Student: The target is a DUF4437 domain-containing protein.

Target sequence: MASRSQDLTPLASKESMTKTGVKITYLWGSLEEGEFRGALLKFPPGVSAALSSKANTLHAVLIKGKIAYQTQSSLKALKPGSYFGSNGLHAHQLSFNDDDESFIYVRSDGEFDIILNPKP

Starting binder: QDEYAKSIDDEEFQKNFKELIESDDEEEVKELIFILAVNILYRIYKMDKGEKEPIDEEEVRRLVEALREIRKELRQ

Backbone model:
Amino acid sequence: MASRSQDLTPLASKESMTKTGVKITYLWGSLEEGEFRGALLKFPPGVSAALSSKANTLHAVLIKGKIAYQTQSSLKALKPGSYFGSNGLHAHQLSFNDDDESFIYVRSDGEFDIILNPKP
Amino acid sequence: QDEYAKSIDDEEFQKNFKELIESDDEEEVKELIFILAVNILYRIYKMDKGEKEPIDEEEVRRLVEALREIRKELRQ
């Protein structure tokens, strides 16, 4: 299926990549509020980040790498295929392994942002 | 409250998932199986919340495009 190259992808990914070292590539969809979009996120090794969601629905799947996911009561080790998500405003707290770059696929119907903190 | 995270630690699943995302899919069926695996995880979330939602074919098509790009990135 051919879609117009002007849909959305270049503008959003350029902003995120410059400031955080995290590359966000919007693969499909629309950045209008309430419409779904899919994005591939690439995180450098050894960092901690918050994936801050304003979406009604956000779903994420770890594609490559290992992360530690901080819940209110525990720290969950996530391997490829593991998933997380939220409905409504939420910040997902993630710590990335030291070995290699990690890939997360995100599907959401609203805005999300990445706030990256390096490990000590 | 409206947050979830599910760890999948099964070794057989890990092998199968890796094979799906790294397979040299010369056939459309393998691509579709990979897409369905990702959407199964999404359905698990919906079922855990008591919702049942069939996969929309248009959504699958869009996911195919996304996963194809992910596979390109993973092969570098």
């Amino acid at each position: 299926m051919a879609s117009r190259s002007q849909d959305l992808t270049p503008l959003a990914s350029k902003e995120s990549m410059t400031k955080t070292g995290v590359k966000i590539t919007y693969l499909w969809g629309s950045l209008e509020e309430g419409e779904f979009r899919g994005a591939l996120l690439k995180f450098p090794p050894g960092v901690s980040a918050a994936l801050s969601s304003k979406a009604n629905t956000l779903h994420a799947v770890l594609i490559k790498g290992k992360i530690a996911y901080q819940t209110q009561s525990s720290l969950k080790a996530l391997k490829p295929g593991s998933y997380f998500g939220s409905n409504g405003l939420h910040a997902h707290q993630l710590s990335f392994n030291d070995d290699d770059e990690s890939f997360i696929y995100v599907r959401s119907d609203g805005e999300f942002d990445i706030i990256l903190n390096p490990k000590p | 409250q409206d947050e979830y995270a599910k760890s999948i630690d099964d070794e057989e699943f890990q092998k199968n998932f890796k094979e799906l995302i790294e397979s040299d899919d010369e056939e459309e069926v393998k691509e579709l199986i990979f897409i369905l695996a990702v959407n199964i995880l999404y359905r698990i979330y919906k079922m855990d919340k008591g919702e049942k939602e069939p996969i929309d074919e248009e959504e699958v098509r869009r996911l195919v495009e996304a996963l194809r790009e992910i596979r390109k990135e993973l092969r570098q």

Tutor: All the structures and binding outcomes here are computed, not measured.

Student: What's the verdict on Tyr4Val in the binder?

Tutor: Unfavourable, with weaker predicted binding. Tyr4, on the binder's strand, hydrogen-bonds to target His59, lies against Tyr83, Phe84 and Gly85, and pairs its backbone with Gly85. With valine, no reliable binding arrangement emerges. The small side chain probably covers too little of this surface. The starting design remains the incumbent.

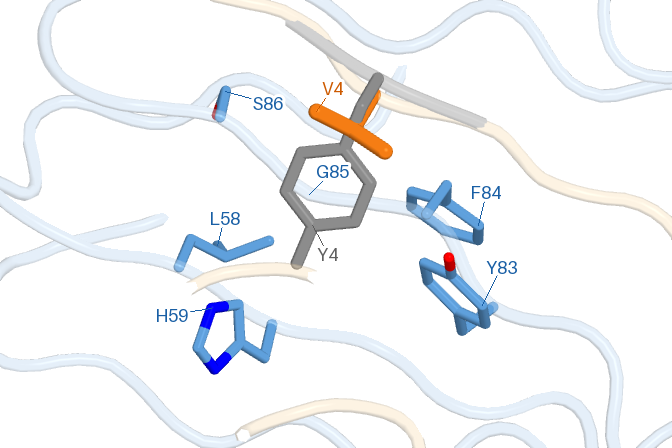
Tyr4Val near target His59, Tyr83, Phe84 and Gly85, with the old side chain gray, the new one orange and target residues blue. Only one of the repeated predictions is pictured each time, with dashes for its possible hydrogen bonds; the text follows the consensus of the predictions, so the two can differ.

Student: Is Phe17Leu predicted to strengthen or weaken binding?

Tutor: Predicted to strengthen it greatly. Phe17, in the binder's first helix, rests on target Ile63, Pro80 and Gly81. Leucine meets target Lys64 instead, and the binder shifts. Binder Asp9 gains a salt bridge to target Lys79, while binder Phe13 and Ile40 reach target Pro80 and Ile63, respectively. Binder Ile8 and Gln14 give up some contacts, including Gln14's hydrogen bond to the target's Pro80 backbone. The smaller side chain may let the helices settle more snugly. This design becomes the incumbent.

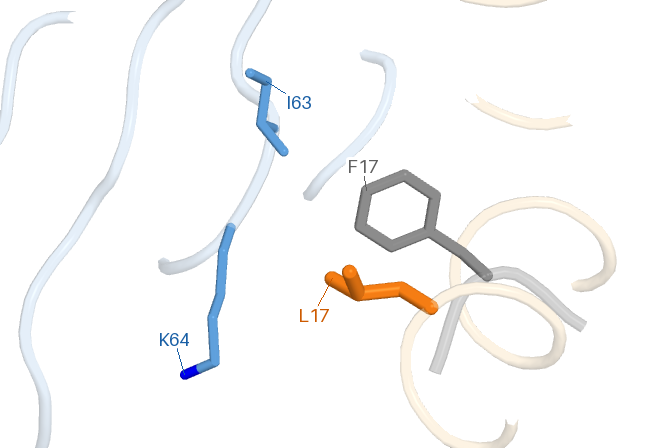
Phe17Leu beside target Ile63 and Lys64, with the old binder laid onto the new pose.

Student: Does adding Leu63Phe reduce the binder's predicted affinity?

Tutor: Yes, sharply. Leu63, in the binder's third helix, sits against target Tyr105, and so does phenylalanine. But binder Ile21, Ile40 and Arg43 lose their respective contacts with target Lys64, Tyr105 and Val61. The bulkier ring may hold the neighbouring helices away, so leucine stays.

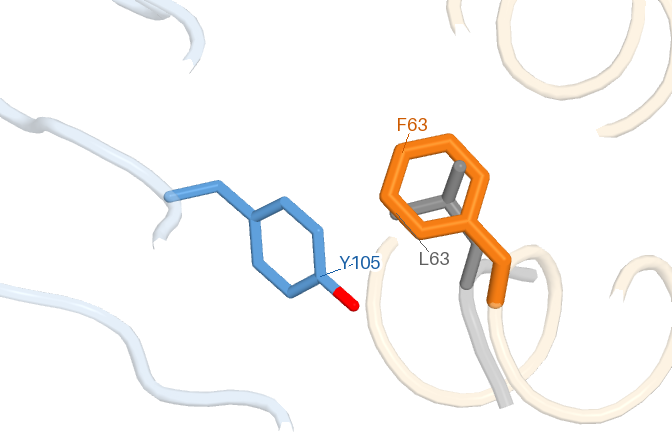
Leu63Phe beside target Tyr105, with the old binder laid onto the new pose.

Student: What's the verdict on Ile8Lys?

Tutor: Neutral. Predicted binding is about the same. Ile8, in the loop after the binder's strand, touches target Tyr83 and makes a backbone hydrogen bond to Ser82. Lysine preserves these and adds packing against target Gly81 and Ser82. Its long carbon stem can plausibly stand in for isoleucine, but the incumbent keeps Ile8.

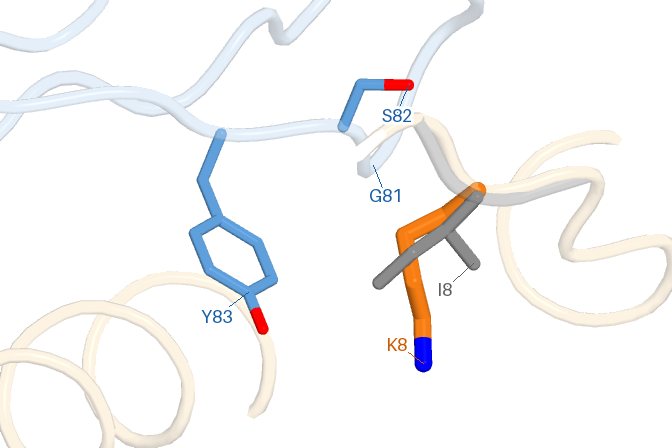
Ile8Lys with target Gly81, Ser82 and Tyr83.

Student: Is Ile40Val expected to strengthen or weaken binding?

Tutor: Expected to weaken it greatly. Ile40, in the binder's second helix, nestles against a hydrophobic patch of target Val61, Ile63 and Tyr105. Valine is only a carbon smaller, yet the design has no dependable placement on the target. That suggests the patch needs isoleucine's full reach.

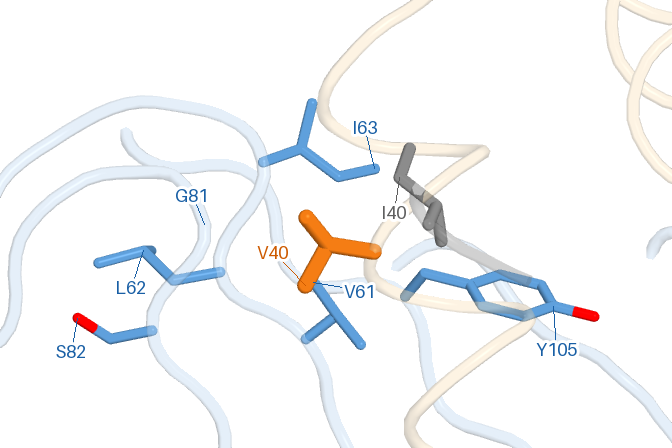
Ile40Val laid onto the incumbent's pose, near target Val61, Ile63 and Tyr105.

Student: Does Ala5Met reduce the modelled affinity?

Tutor: Yes, by a lot. Ala5, on the binder's strand, touches target Tyr69 and makes a backbone hydrogen bond to Lys76. Methionine spreads across target Tyr69, Lys76, Leu78 and Phe84, but that bond disappears. Binder Glu3 also loses its hydrogen bond to target Tyr69, and binder Leu17 leaves target Lys64. The added bulk seems to disturb how the strand sits.

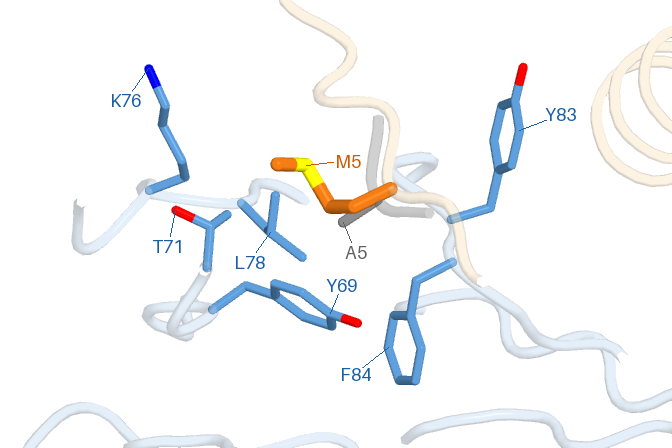
Ala5Met among target Tyr69, Lys76, Leu78 and Phe84.

Student: What's the verdict on Ile40Met?

Tutor: Unfavourable, with much weaker predicted binding. Where the binder's isoleucine fits against target Val61, Ile63 and Tyr105, methionine yields no convincing complex. Both are hydrophobic, so the compact, branched shape probably matters as well.

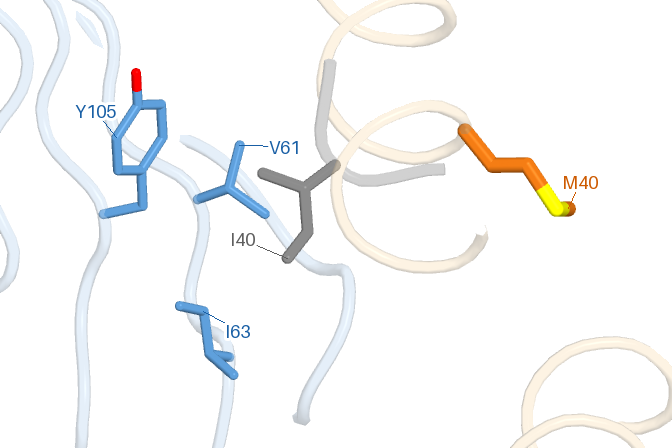
Ile40Met laid onto the incumbent's pose, near target Val61, Ile63 and Tyr105.

Student: Is Lys6Arg predicted to strengthen or weaken binding?

Tutor: Predicted to weaken it severely. Lys6, on the binder's strand, lies along target Tyr83 and pairs with it backbone to backbone. Arginine keeps the positive charge, yet the binder's placement becomes uncertain. The contacts don't explain why such a conservative swap costs so much.

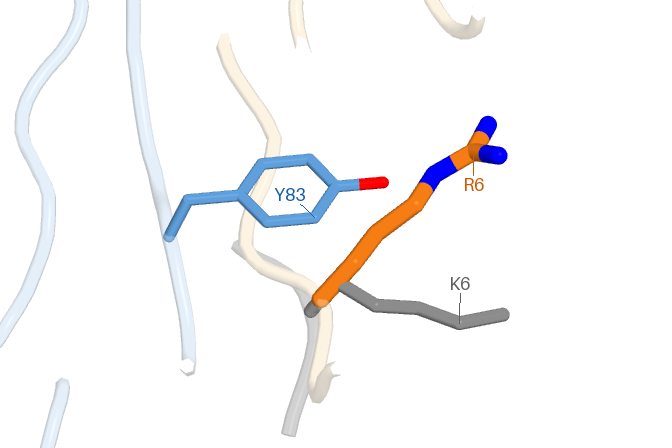
Lys6Arg beside target Tyr83.

Student: Does Phe13Ile reduce the computed affinity?

Tutor: Yes, steeply. Phe13, in the binder's first helix, covers target Ile63, Pro80 and Gly81, whereas isoleucine only grazes Pro80 and Gly81. Binder Ile8 picks up some packing, but binder Leu17 loses target Lys64, and binder Ile40 loses target Ile63 and Tyr105. The broad ring appears to help seat both helices.

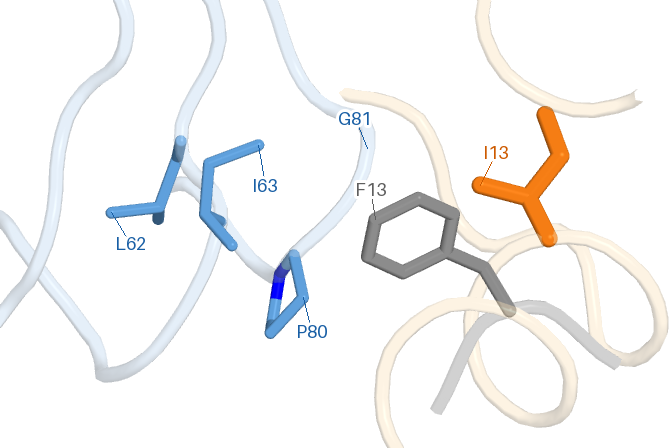
Phe13Ile with target Ile63, Pro80 and Gly81.

Student: What's the verdict on Glu3Met?

Tutor: Unfavourable: predicted binding is far weaker. Glu3, on the binder's strand, hydrogen-bonds to target Tyr69 and leans on His90. Methionine touches both, plus target Ser86, but the hydrogen bond is gone. Binder Ile21, Arg43 and Ile44 also lose some packing. Nonpolar contact seems a poor substitute for the carboxylate's bond.

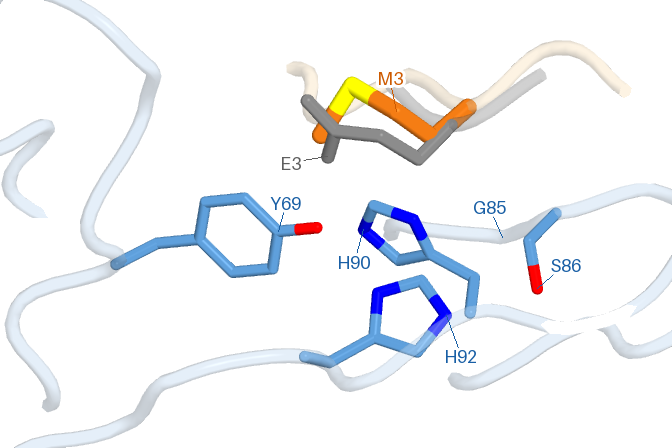
Glu3Met with target Tyr69, Ser86 and His90.

Student: Should we expect Gln14Val to strengthen or weaken binding?

Tutor: The prediction is much weaker binding. Gln14, in the binder's first helix, rests against target Pro80, and the valine design finds no trustworthy fit. Valine is shorter and branches close to the backbone, which may suit both the contact and the helix poorly.

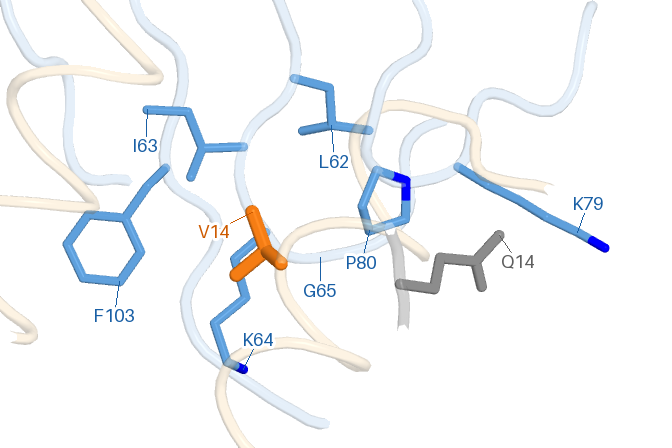
Gln14Val laid onto the incumbent's pose, near target Ile63, Lys64, Lys79 and Pro80.

Student: Does Ile44Tyr reduce the predicted affinity?

Tutor: Yes, greatly. Ile44, in the binder's second helix, is tucked among target His59, Val61, Tyr105 and Arg107. With tyrosine, the complex is no longer well defined. There is probably too little room for a long, rigid ring.

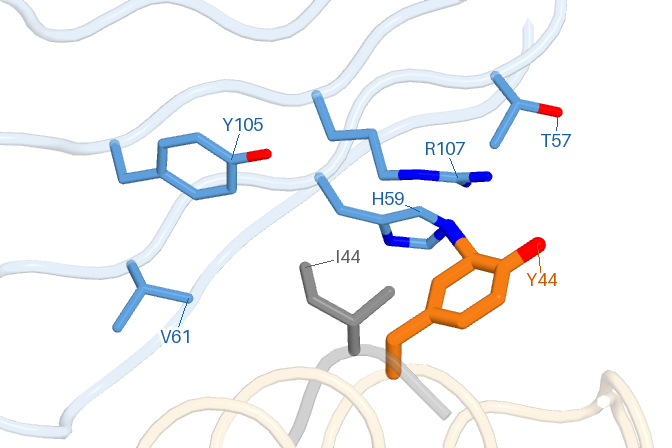
Ile44Tyr among target His59, Val61, Tyr105 and Arg107.

Student: What's the verdict on Tyr4Trp?

Tutor: Favourable: predicted binding improves. Tryptophan keeps the binder strand's backbone pairing with target Gly85 and its packing against Phe84 and Gly85. It gives up tyrosine's hydrogen bond to target His59 and the Tyr83 contact, and instead lies against His59, Ser86 and Asn87. Binder Asp48 also loses a hydrogen bond to target His59. The wider aromatic face apparently outweighs those losses, which fits valine's poor showing here. The new incumbent carries Tyr4Trp and Phe17Leu.

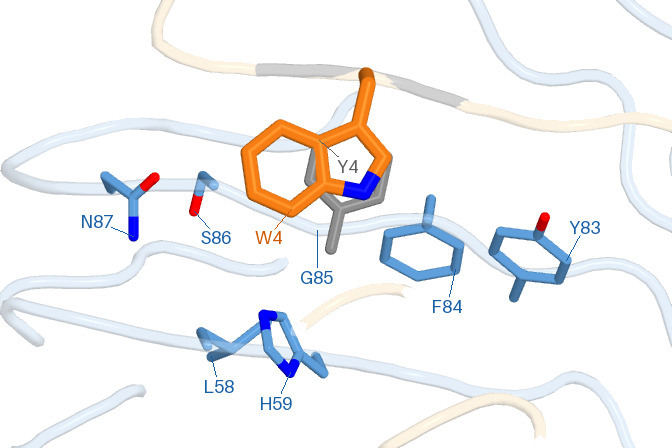
Tyr4Trp with target His59, Tyr83, Phe84, Gly85, Ser86 and Asn87.

Student: On that incumbent, is Gln14Tyr predicted to strengthen or weaken binding?

Tutor: Predicted to weaken it greatly. Binder Gln14 still meets target Pro80 in the incumbent, but tyrosine leaves the binding arrangement in doubt. Since valine also fares badly, a slender, flexible polar side chain may fit best, though the Pro80 contact alone doesn't explain such sensitivity.

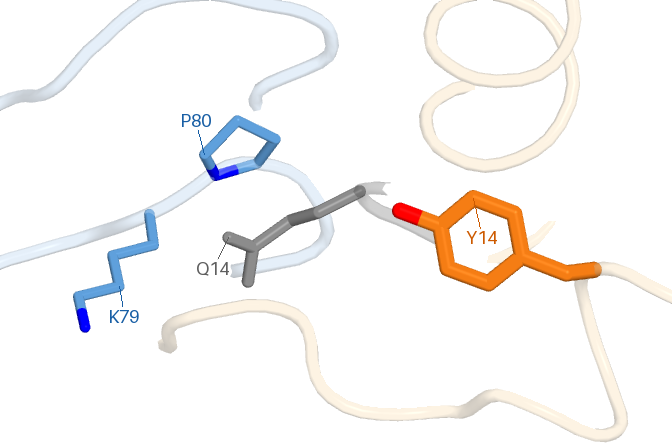
Gln14Tyr laid onto the incumbent's pose, near target Lys79 and Pro80.

Student: Does Ser7Thr reduce the expected affinity?

Tutor: Yes, by a wide margin. Ser7, just past the binder's strand, hydrogen-bonds to the backbone of target Ala77. Threonine also has a hydroxyl, yet this design can't be placed with any certainty. Its extra methyl may crowd the site or turn the hydroxyl away.

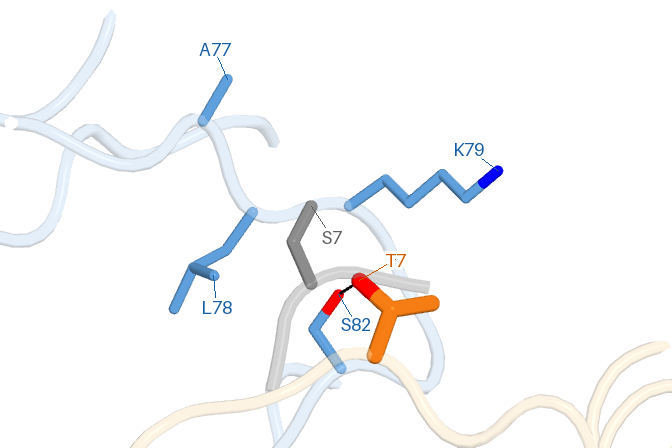
Ser7Thr with target Ala77, Leu78, Lys79 and Ser82.

Student: What's the verdict on Phe13Lys?

Tutor: Unfavourable, with far weaker modelled binding. The binder loses the ring that covers target Ile63, Pro80 and Gly81, and no clear complex forms. A narrow, charged side chain likely suits this nonpolar surface badly. Together with the isoleucine result, that points to a need for phenylalanine's flat face.

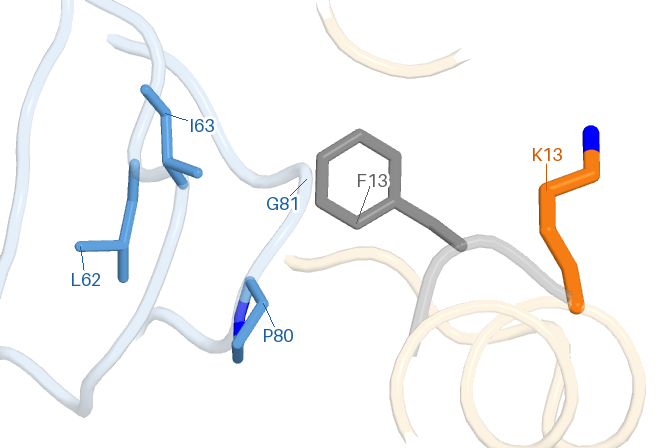
Phe13Lys laid onto the incumbent's pose, near target Ile63, Pro80 and Gly81.

Student: Is Ile40Gly predicted to strengthen or weaken binding?

Tutor: Predicted to weaken it severely. Glycine removes the binder side chain that meets target Val61, Ile63 and Tyr105, and no reliable fit remains. It probably leaves a gap and may loosen the helix. As with valine and methionine, the site seems to need isoleucine's particular shape.

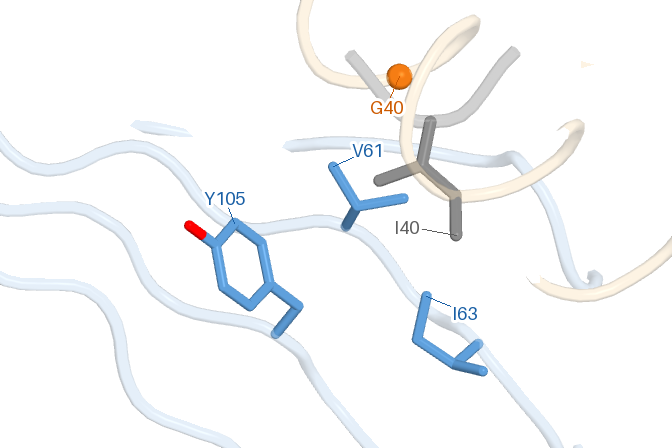
Ile40Gly with target Val61, Ile63 and Tyr105.

Student: Does Leu67Met reduce the predicted affinity?

Tutor: Yes, sharply. Leu67, in the binder's third helix, only brushes target Ile63, and methionine makes no lasting contact with the target. Binder Phe13 also loses touch with target Ile63. The effect may be indirect, through packing between the binder's own helices.

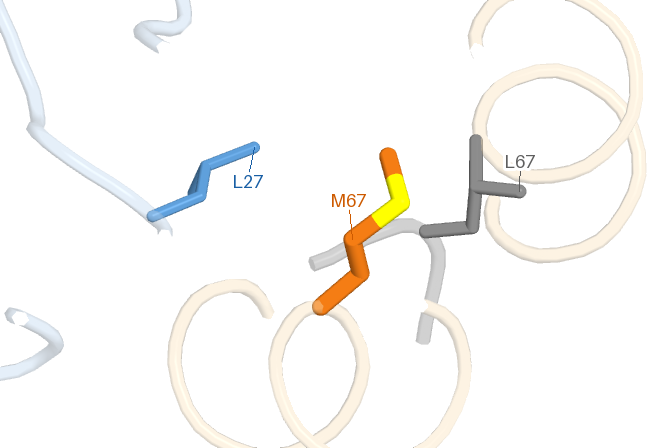
Leu67Met near target Leu27, with the old binder laid onto the new pose.

Student: What's the verdict on Leu41Asn?

Tutor: Neutral. Computed binding is essentially unchanged. Leu41, in the binder's second helix, hardly reaches target Tyr105, and asparagine has no consistent partner on the target. Binder Arg43 loses its contact with target Val61 at little apparent cost. Position 41 seems peripheral to the interface, and the incumbent keeps leucine.

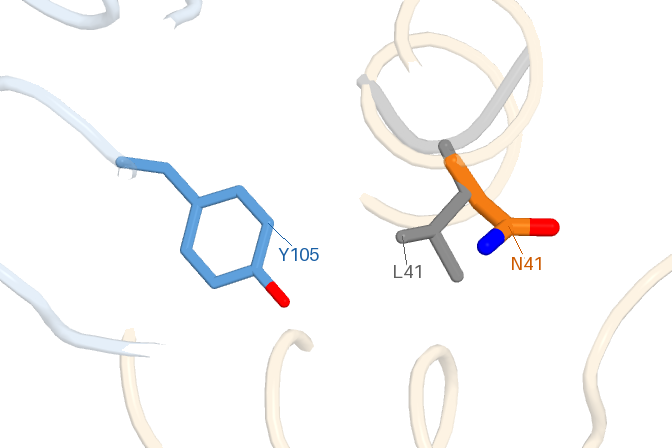
Leu41Asn near target Tyr105.

Student: Which design comes out best overall?

Tutor: The one carrying Tyr4Trp and Phe17Leu. It is predicted to bind far better than the start, and its interface is modelled with confidence.

Final binder: QDEWAKSIDDEEFQKNLKELIESDDEEEVKELIFILAVNILYRIYKMDKGEKEPIDEEEVRRLVEALREIRKELRQ

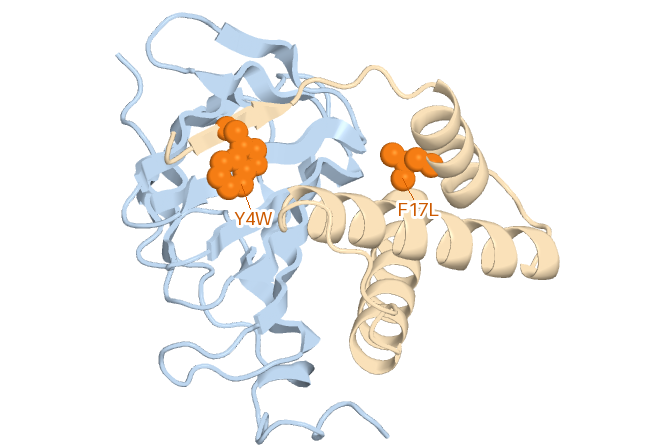
The whole final complex, with the target pale blue, the binder pale orange and the Tyr4Trp and Phe17Leu side chains as orange spheres.

Student: So what does this target want from a binder?

Tutor: The predictions favour a short strand whose backbone pairs with target Tyr83 and Gly85. Binder position 4 does best with a broad aromatic, with tryptophan ahead of tyrosine and valine behind both. Around it, they favour binder Glu3 for its hydrogen bond to target Tyr69, a small alanine at 5, lysine over arginine at 6 and serine over threonine at 7.

They also favour closely fitted hydrophobic side chains over target Val61, Ile63, Pro80 and Tyr105. On the binder, that means a ring at Phe13, leucine rather than phenylalanine at 17 and 63, and isoleucine at 40 and 44. Binder Gln14 and Leu67 are worth keeping despite their modest contacts, while positions 8 and 41 each tolerate the polar swap tried.

They disfavour extra bulk at binder positions 5, 44 and 63, trimming or reshaping Ile40, and giving up the ring at 13. Even a conservative swap, or one that touches more of the target, can greatly weaken predicted binding, so each needs judging by how the whole interface sits.